# An antibody Fv against a bacterial CHAT domain

The surface covered by this antibody fragment lay on a bacterial CHAT domain protein, and was made mostly of loops with some adjoining helix. It offered exposed aromatic rings, accessible backbone, and a mix of acidic and basic side chains. Every structure and effect described here was computed, and none was measured.

Target sequence: MGRYRPILRSGRLLPLPNAALEVKAIAKNFSKTAVFTGKWATEMRFKRMAGEYRLIHLATHFQIDDEHPWYSKIILAQSEKGNEDGYLKTYEIYNMRLHADMIVLSGCNSGLGKLSHGEGIIGMTRAFLYAGVPNMVVSLWPVEDRSTALLMKNFYRYLTKGFNKARALQKAKIDLIQSKDKKRDPFYWAPFVLISQ

Starting Fv: VH: QVQLQQWGAGLLKPSETLSLTCAVYGGSFSLSLWSWIRQPPGKGLEWIGEIFVGGFTHYNPSLKSRVTISVDTSKNQFSLKLSSVTAADTAVYYCARAESSYYGYIIDNWGQGTLVTVSS VL: DVVMTQSPLSLPVTPGEPASISCRSSQSLLDDDDYSYLDWYLQKPGQSPQLLIYLASNRASGVPDRFSGSGSGTDFTLKISRVEAEDVGVYYCMQSLQLLYTFGQGTKVEIK

In silico complex, binder last:
Amino acid sequence: MGRYRPILRSGRLLPLPNAALEVKAIAKNFSKTAVFTGKWATEMRFKRMAGEYRLIHLATHFQIDDEHPWYSKIILAQSEKGNEDGYLKTYEIYNMRLHADMIVLSGCNSGLGKLSHGEGIIGMTRAFLYAGVPNMVVSLWPVEDRSTALLMKNFYRYLTKGFNKARALQKAKIDLIQSKDKKRDPFYWAPFVLISQ
Amino acid sequence: QVQLQQWGAGLLKPSETLSLTCAVYGGSFSLSLWSWIRQPPGKGLEWIGEIFVGGFTHYNPSLKSRVTISVDTSKNQFSLKLSSVTAADTAVYYCARAESSYYGYIIDNWGQGTLVTVSS
Amino acid sequence: DVVMTQSPLSLPVTPGEPASISCRSSQSLLDDDDYSYLDWYLQKPGQSPQLLIYLASNRASGVPDRFSGSGSGTDFTLKISRVEAEDVGVYYCMQSLQLLYTFGQGTKVEIK
């Protein structure tokens, strides 16, 4: 686990104020990391570098398109060279060769103004599988940045303790369930899912 | 930028069902929590409940047996039904939005209010 | 239920002078990361409530800097450094830590 090199990105649309703190806290659990935030977290940099990493964590917005799932996109920074629009589309993921054991999408769906339960998320999952990534963690609906950061911090802590991905996610959810406040309600922990091969 | 417009019958008899609708203009209907809050005349505010479009609802336990909050995603509207009303249910009823932020869902935008009077 | 108690319930003020409103909760409003889930609203005469302060001390967008919030846990204060005529109305604190969100009784601020 300490040999994972996560690629970490904070959002560029509405600020996710804890997203940069989330990725930095996650990076402390690993001995080798590459952390990119803000304008440096470009689509071009992701395409060049992501194939070298065993764990990819994207704390950014994404836009799901259930009617045209291959156009669902992950929102990254636009490079100044202009060949990439900053939107990593599902059809572009199909063309990548990735070697990551897992990708985590911890941001939220901000793009089309509607909640997706269907084909867009499935399509994105299949694109990552085709690109070589057998495991994906994603949030099904928006949860506040701070709750997301807490769940992700604990998830990675359990992974570094040797729990498998499913068990680590379960334990991170149990920490929220044991909360003394409203965060024990399923609204705050149920949306995070592990999708495996 | 979000605008909330609400309507419904303002005069009810005891035992009738209160029914209010709130239309949402601007903003993201499916990414927010939608709330109802009421204010009896000359008194303070009371939270009734909230709904998320994905089907999660939370209700004030004192009202839970009589209250239903629902959504119509095709019209970007949400509604309140409160059954078996009494004079104690006389209040101005507000719809409201809670937008997701780093700090959680914060109630930050309110409709104009609808006075509902339950006659004796 | 979390009971929110405001003091004073009526606050006559002179424009230009400071004002202070207290809010106390029956249990701590701190979450596990020490954020206090206490918000302040102003309801001007004939209007809907509007958000002033969230999480004890953060001003909402568009709220003048003469408004400030402070406090933690169970004891909270809203301060207006120099009251203006437009600041009249009823001020409410609200807790949002526990799912039955609850409001204080309100503090009516009016010009002497």

Antibody residues carry HC or LC, for heavy or light chain, and are numbered sequentially along each chain; all other residues belong to the target. Each mutant was built on and compared with the reference, the best design up to that point.

## The heavy-chain aromatics and their neighbours

We began with HC F56Y/Y102D and LC Y101F. HC Phe56 lay against Trp141, Pro186 and Phe187, HC Tyr102 against Pro17, Asn18 and Asp145, and LC Tyr101 hydrogen-bonded to Lys182. When we introduced these mutations, we saw far looser predicted binding. No reliable pose emerged, though placing an acid near Asp145 may have contributed.

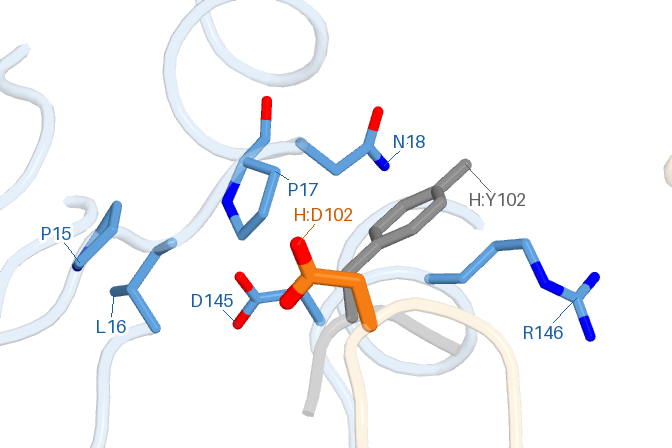
HC Y102D overlaid on the reference pose near Pro17, Asn18 and Asp145, with the old side chain gray, the new one orange and target residues blue. Throughout, dashed lines are the polar contacts of just the one model drawn; the description keeps to bonds found in a majority of the models.

Next came HC Y102F/Y103H/Y105F. HC Tyr102 sat as before, HC Tyr103 grazed Glu144, and HC Tyr105 touched Phe187 and hydrogen-bonded to the Pro142 backbone. This variant behaved as a compromised binder in the model. Its placement was uncertain; losing the tyrosine hydroxyls was one possible cause.

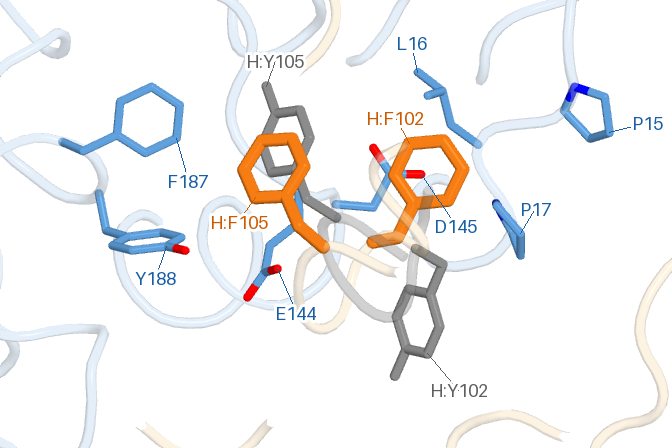
HC Y102F/Y105F overlaid on the reference pose near Pro17, Asp145 and Phe187.

HC F56Y/H58R with LC D33W revisited HC Phe56, beside Trp141. HC His58 hydrogen-bonded to Asp185, and LC Asp33 formed a salt bridge with Arg146. Predicted recognition of the target was better, and this became the reference.

HC Tyr56 kept contact with Trp141, while HC Arg58 paired with Asp185 and rested on Phe187. LC Trp33 covered Leu21, Arg146 and Ala149 and hydrogen-bonded to the Arg146 backbone. Elsewhere, HC Tyr103 gained a bond to Arg146, and LC Asp31 lost its salt bridge to Lys183. Burying helical surface plausibly outweighed the lost charge pairs, but no mutation could be credited alone.

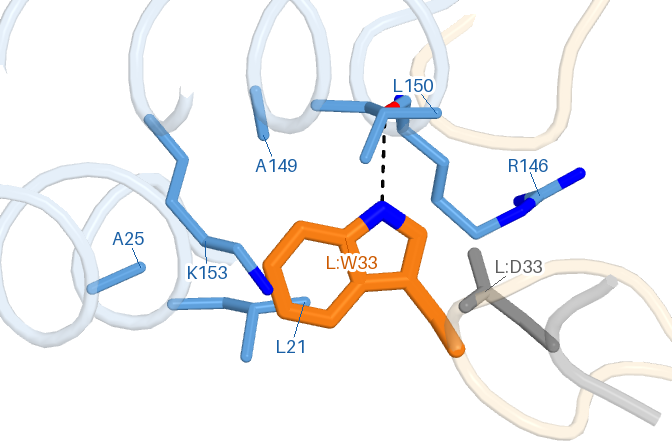
LC D33W beside Leu21, Arg146 and Ala149.

## Around Glu144 and Phe187

We then combined HC L33R/S101Y with LC W33D. HC Leu33 touched Phe187, HC Ser101 brushed Glu144, and LC Trp33 covered the helical patch. The mutations severely compromised predicted affinity. The complex could not be modelled reliably. LC Asp33 had been tolerated at the start, so the bulkier HC residues probably shared the blame.

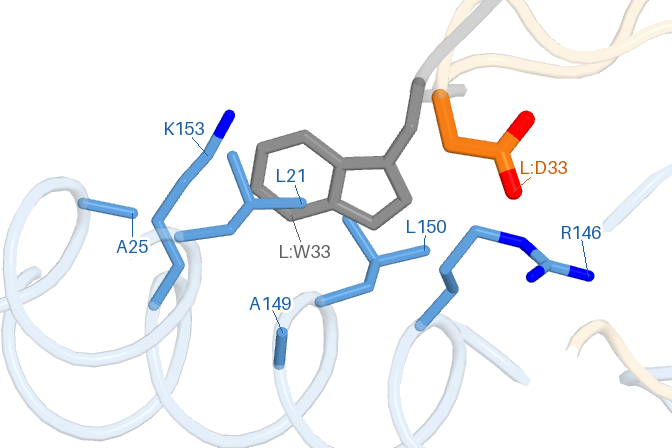
LC W33D overlaid on the reference pose near Leu21, Arg146 and Ala149.

HC G104D altered a glycine just within reach of Glu144 and Arg146. With it, we saw much looser computed binding. There was no dependable pose, but this mutation stood alone: aspartate may have been repelled by Glu144, or the loop may have needed glycine's small size and flexibility.

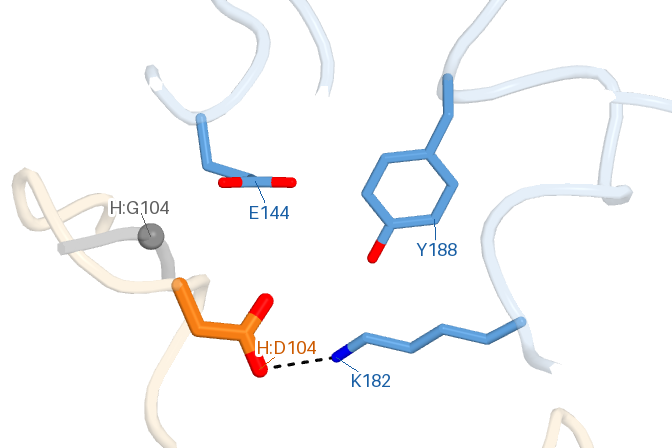
HC G104D near Glu144, Lys182 and Tyr188.

In HC S28Y/L33W with LC Q98E, HC Ser28 had skimmed Gly113 and HC Leu33 had met Phe187. LC Gln98 had touched Asp181 and bonded to the Lys180 backbone. The variant was modelled as a badly compromised binder. Its position was unresolved; crowding by the rings or repulsion from Asp181 could have been responsible.

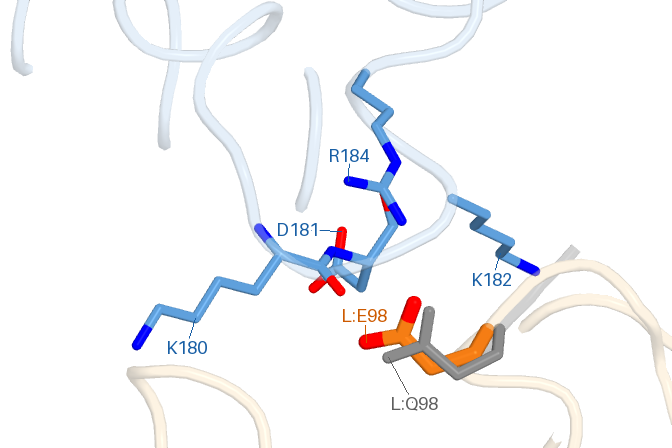
LC Q98E overlaid on the reference pose near Lys180, Asp181 and Lys182.

HC G54E/Y56W/S100D followed. HC Gly54 lightly touched Leu115, HC Tyr56 lay on Trp141, and HC Ser100 grazed Cys108 and Pro142. Predicted recognition was far poorer. No convincing complex formed, perhaps because acids suited these largely nonpolar neighbours badly.

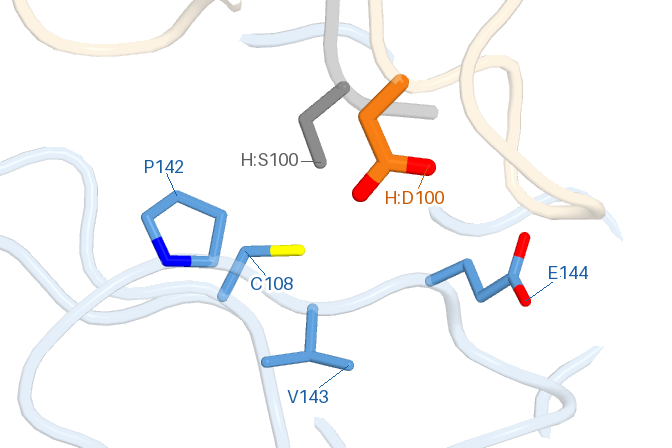
HC S100D overlaid on the reference pose near Cys108, Pro142 and Glu144.

## The light chain at Lys182 and Arg146

LC L97F replaced a leucine that rested on Asp181 and made a backbone-to-backbone hydrogen bond with Lys182. The mutation sharply reduced predicted affinity. Without a trustworthy pose we could only infer that a rigid ring disturbed this close backbone pairing.

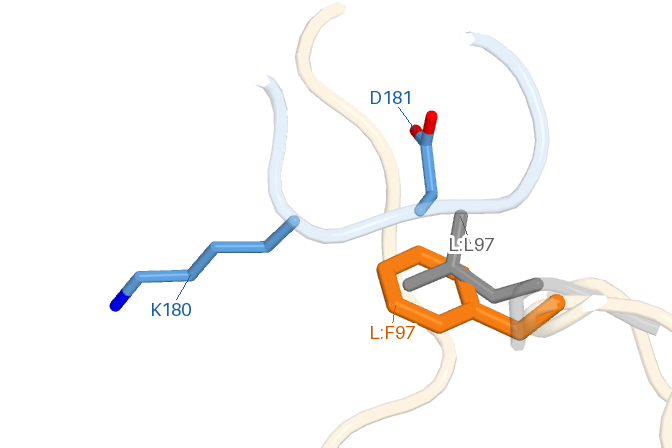
LC L97F beside Lys180 and Asp181.

LC Y37D changed a tyrosine that hydrogen-bonded to Glu144 and Arg146 and leaned on Glu144 and Lys182. Here we saw tighter predicted binding, and the mutant became the reference. LC Asp37 formed a salt bridge with Arg146. As the only mutation, it earned the credit, probably because matching the arginine's charge was worth more than the tyrosine's contacts.

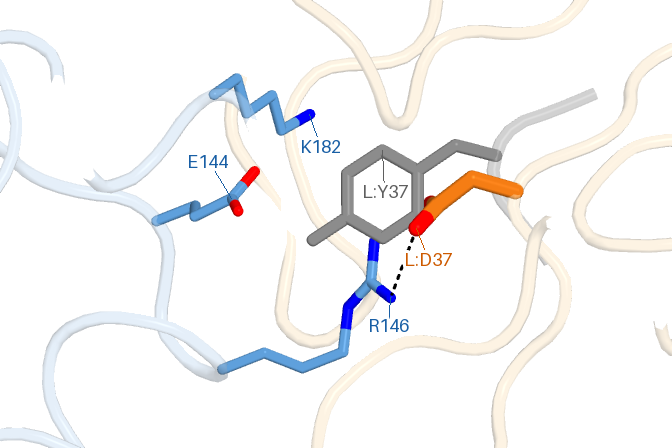
LC Y37D among Glu144, Arg146 and Lys182.

## The aromatic patch and the helices

We next paired HC F52N/Y105G with LC W33D. HC Phe52 lay across Trp141, Pro142 and Phe187, and HC Tyr105 also met Phe187. LC Trp33 by now reached Ala25, Leu150 and Lys153 too. This variant behaved as a much weaker binder computationally. It lacked a credible pose, presumably because so much aromatic packing went at once.

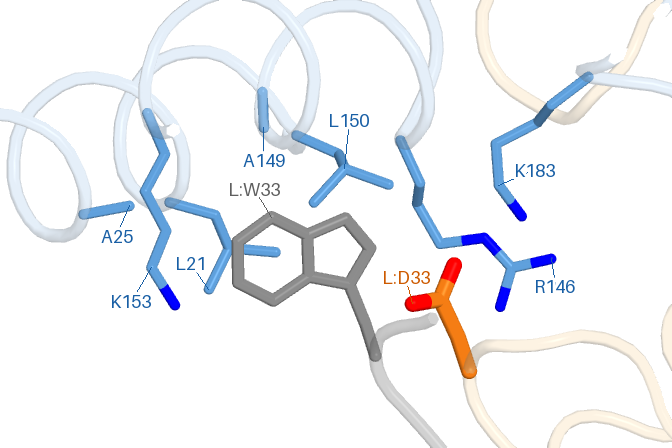
LC W33D near Leu21, Ala25, Ala149 and Leu150.

HC S100L/Y103W came with LC L97M. HC Ser100 brushed Cys108, HC Tyr103 bonded through its backbone to Arg146, and LC Leu97 paired with the Lys182 backbone. Modelled recognition was much poorer. The binder could not be placed reliably, and the old contacts did not reveal why.

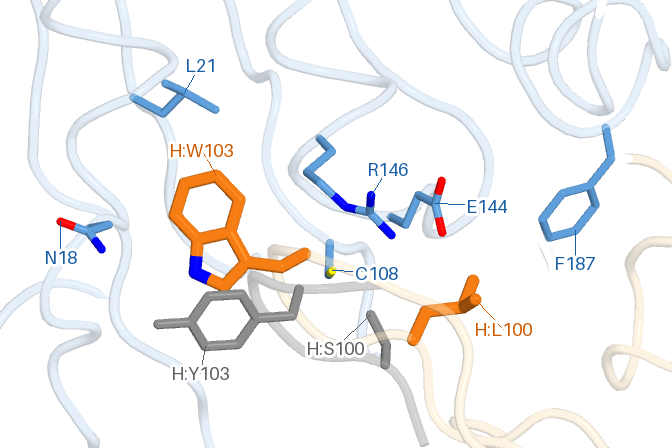
HC S100L/Y103W overlaid on the reference pose near Cys108, Glu144 and Arg146.

HC Y105I with LC D31E/W33K altered the tyrosine on Phe187, an aspartate salt-bridged to Arg146, and the tryptophan on the helices. These mutations greatly compromised predicted affinity. The pose was uncertain, but lysine would have traded a broad ring for positive charge near Arg146 and Lys153.

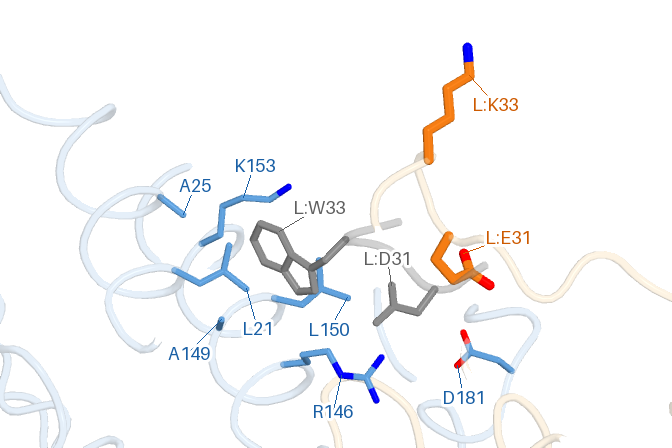
LC D31E/W33K overlaid on the reference pose near Leu21, Arg146 and Lys153.

## The heavy-chain loops from Cys108 to Asp145

HC S30N/G54P/S101R replaced small residues that by then only grazed Gly113, Leu115 and Asp145, respectively. On introducing them we saw tighter computed binding, and carried the mutant forward as the reference.

HC Asn30 hydrogen-bonded to the Gly113 backbone, and HC Pro54 settled against Leu115. HC Arg101 lay along Cys108 and Pro142, its backbone bonding to that of Asp145, while HC Tyr56 gained contact with Asp185. Filling loosely occupied space probably helped, though individual contributions were not separated.

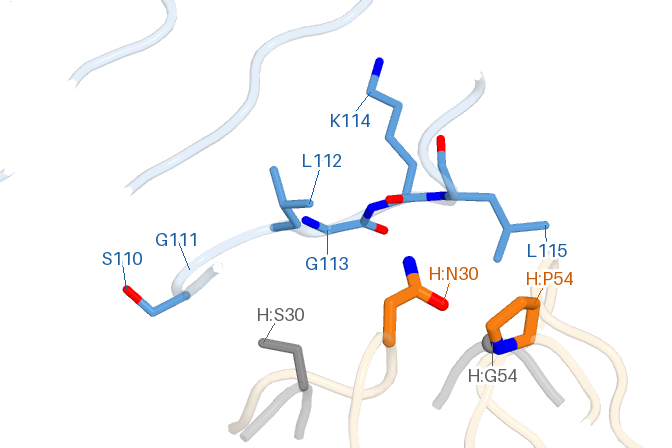
HC S30N/G54P beside Gly113, Lys114 and Leu115.

In HC F52M/S100Q/G104D, HC Phe52 had covered Trp141, Pro142 and Phe187, while HC Ser100 and HC Gly104 had both skirted Glu144. The variant was predicted to be a severely compromised binder. It had no reliable pose, and G104D, already damaging alone, may have been sufficient.

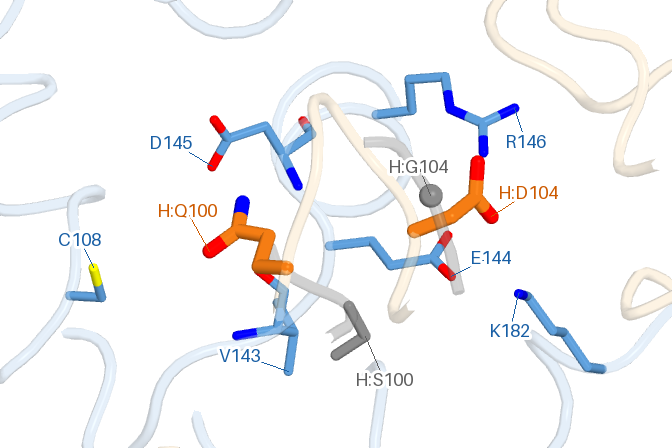
HC S100Q/G104D overlaid on the reference pose near Val143, Glu144 and Arg146.

HC S100Q/Y102M/Y105G changed that serine again. HC Tyr102 now touched Leu16 and hydrogen-bonded to Asn18 and His61, and HC Tyr105 bonded through its backbone to Glu144. Computed recognition was far poorer. No arrangement was convincing; methionine could not readily have replaced the tyrosine's bond to His61, and glycine may have loosened the loop.

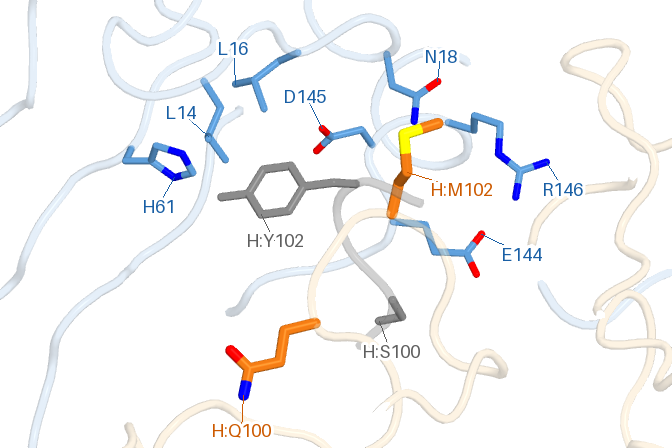
HC S100Q/Y102M overlaid on the reference pose near Leu16, His61 and Glu144.

## What the surface favored

The best design carried HC S30N/G54P/F56Y/H58R/S101R and LC D33W/Y37D. It was predicted to bind far better than the start, with moderate confidence in its interface.

Final Fv: VH: QVQLQQWGAGLLKPSETLSLTCAVYGGSFNLSLWSWIRQPPGKGLEWIGEIFVPGYTRYNPSLKSRVTISVDTSKNQFSLKLSSVTAADTAVYYCARAESRYYGYIIDNWGQGTLVTVSS VL: DVVMTQSPLSLPVTPGEPASISCRSSQSLLDDWDYSDLDWYLQKPGQSPQLLIYLASNRASGVPDRFSGSGSGTDFTLKISRVEAEDVGVYYCMQSLQLLYTFGQGTKVEIK

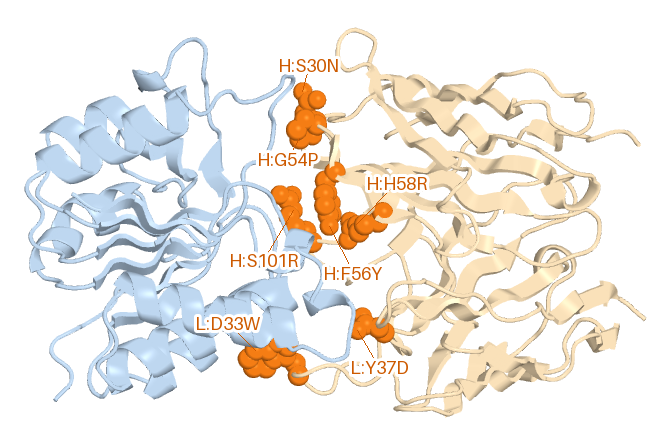
The final complex, with the target pale blue, the binder pale orange and side chains differing from the start as orange spheres.

The predictions favored acids at LC 31 and 37 around Arg146, with the clearest evidence at LC 37, and a broad ring at LC 33 across the helices. Trp141, Pro142 and Phe187 were covered by nonpolar HC Leu31, Leu33 and Phe52, while Asp185 was met by HC Tyr56 and Arg58. At the edges, the favored combination offered a hydrogen-bonding amide at HC 30, a compact nonpolar ring at HC 54 and a long arginine at HC 101.

They argued most directly against aspartate at HC 104 and phenylalanine at LC 97. More tentatively, since these changes came only in groups, they disfavored enlarging HC Ser100 or replacing the tyrosines of HC CDR3.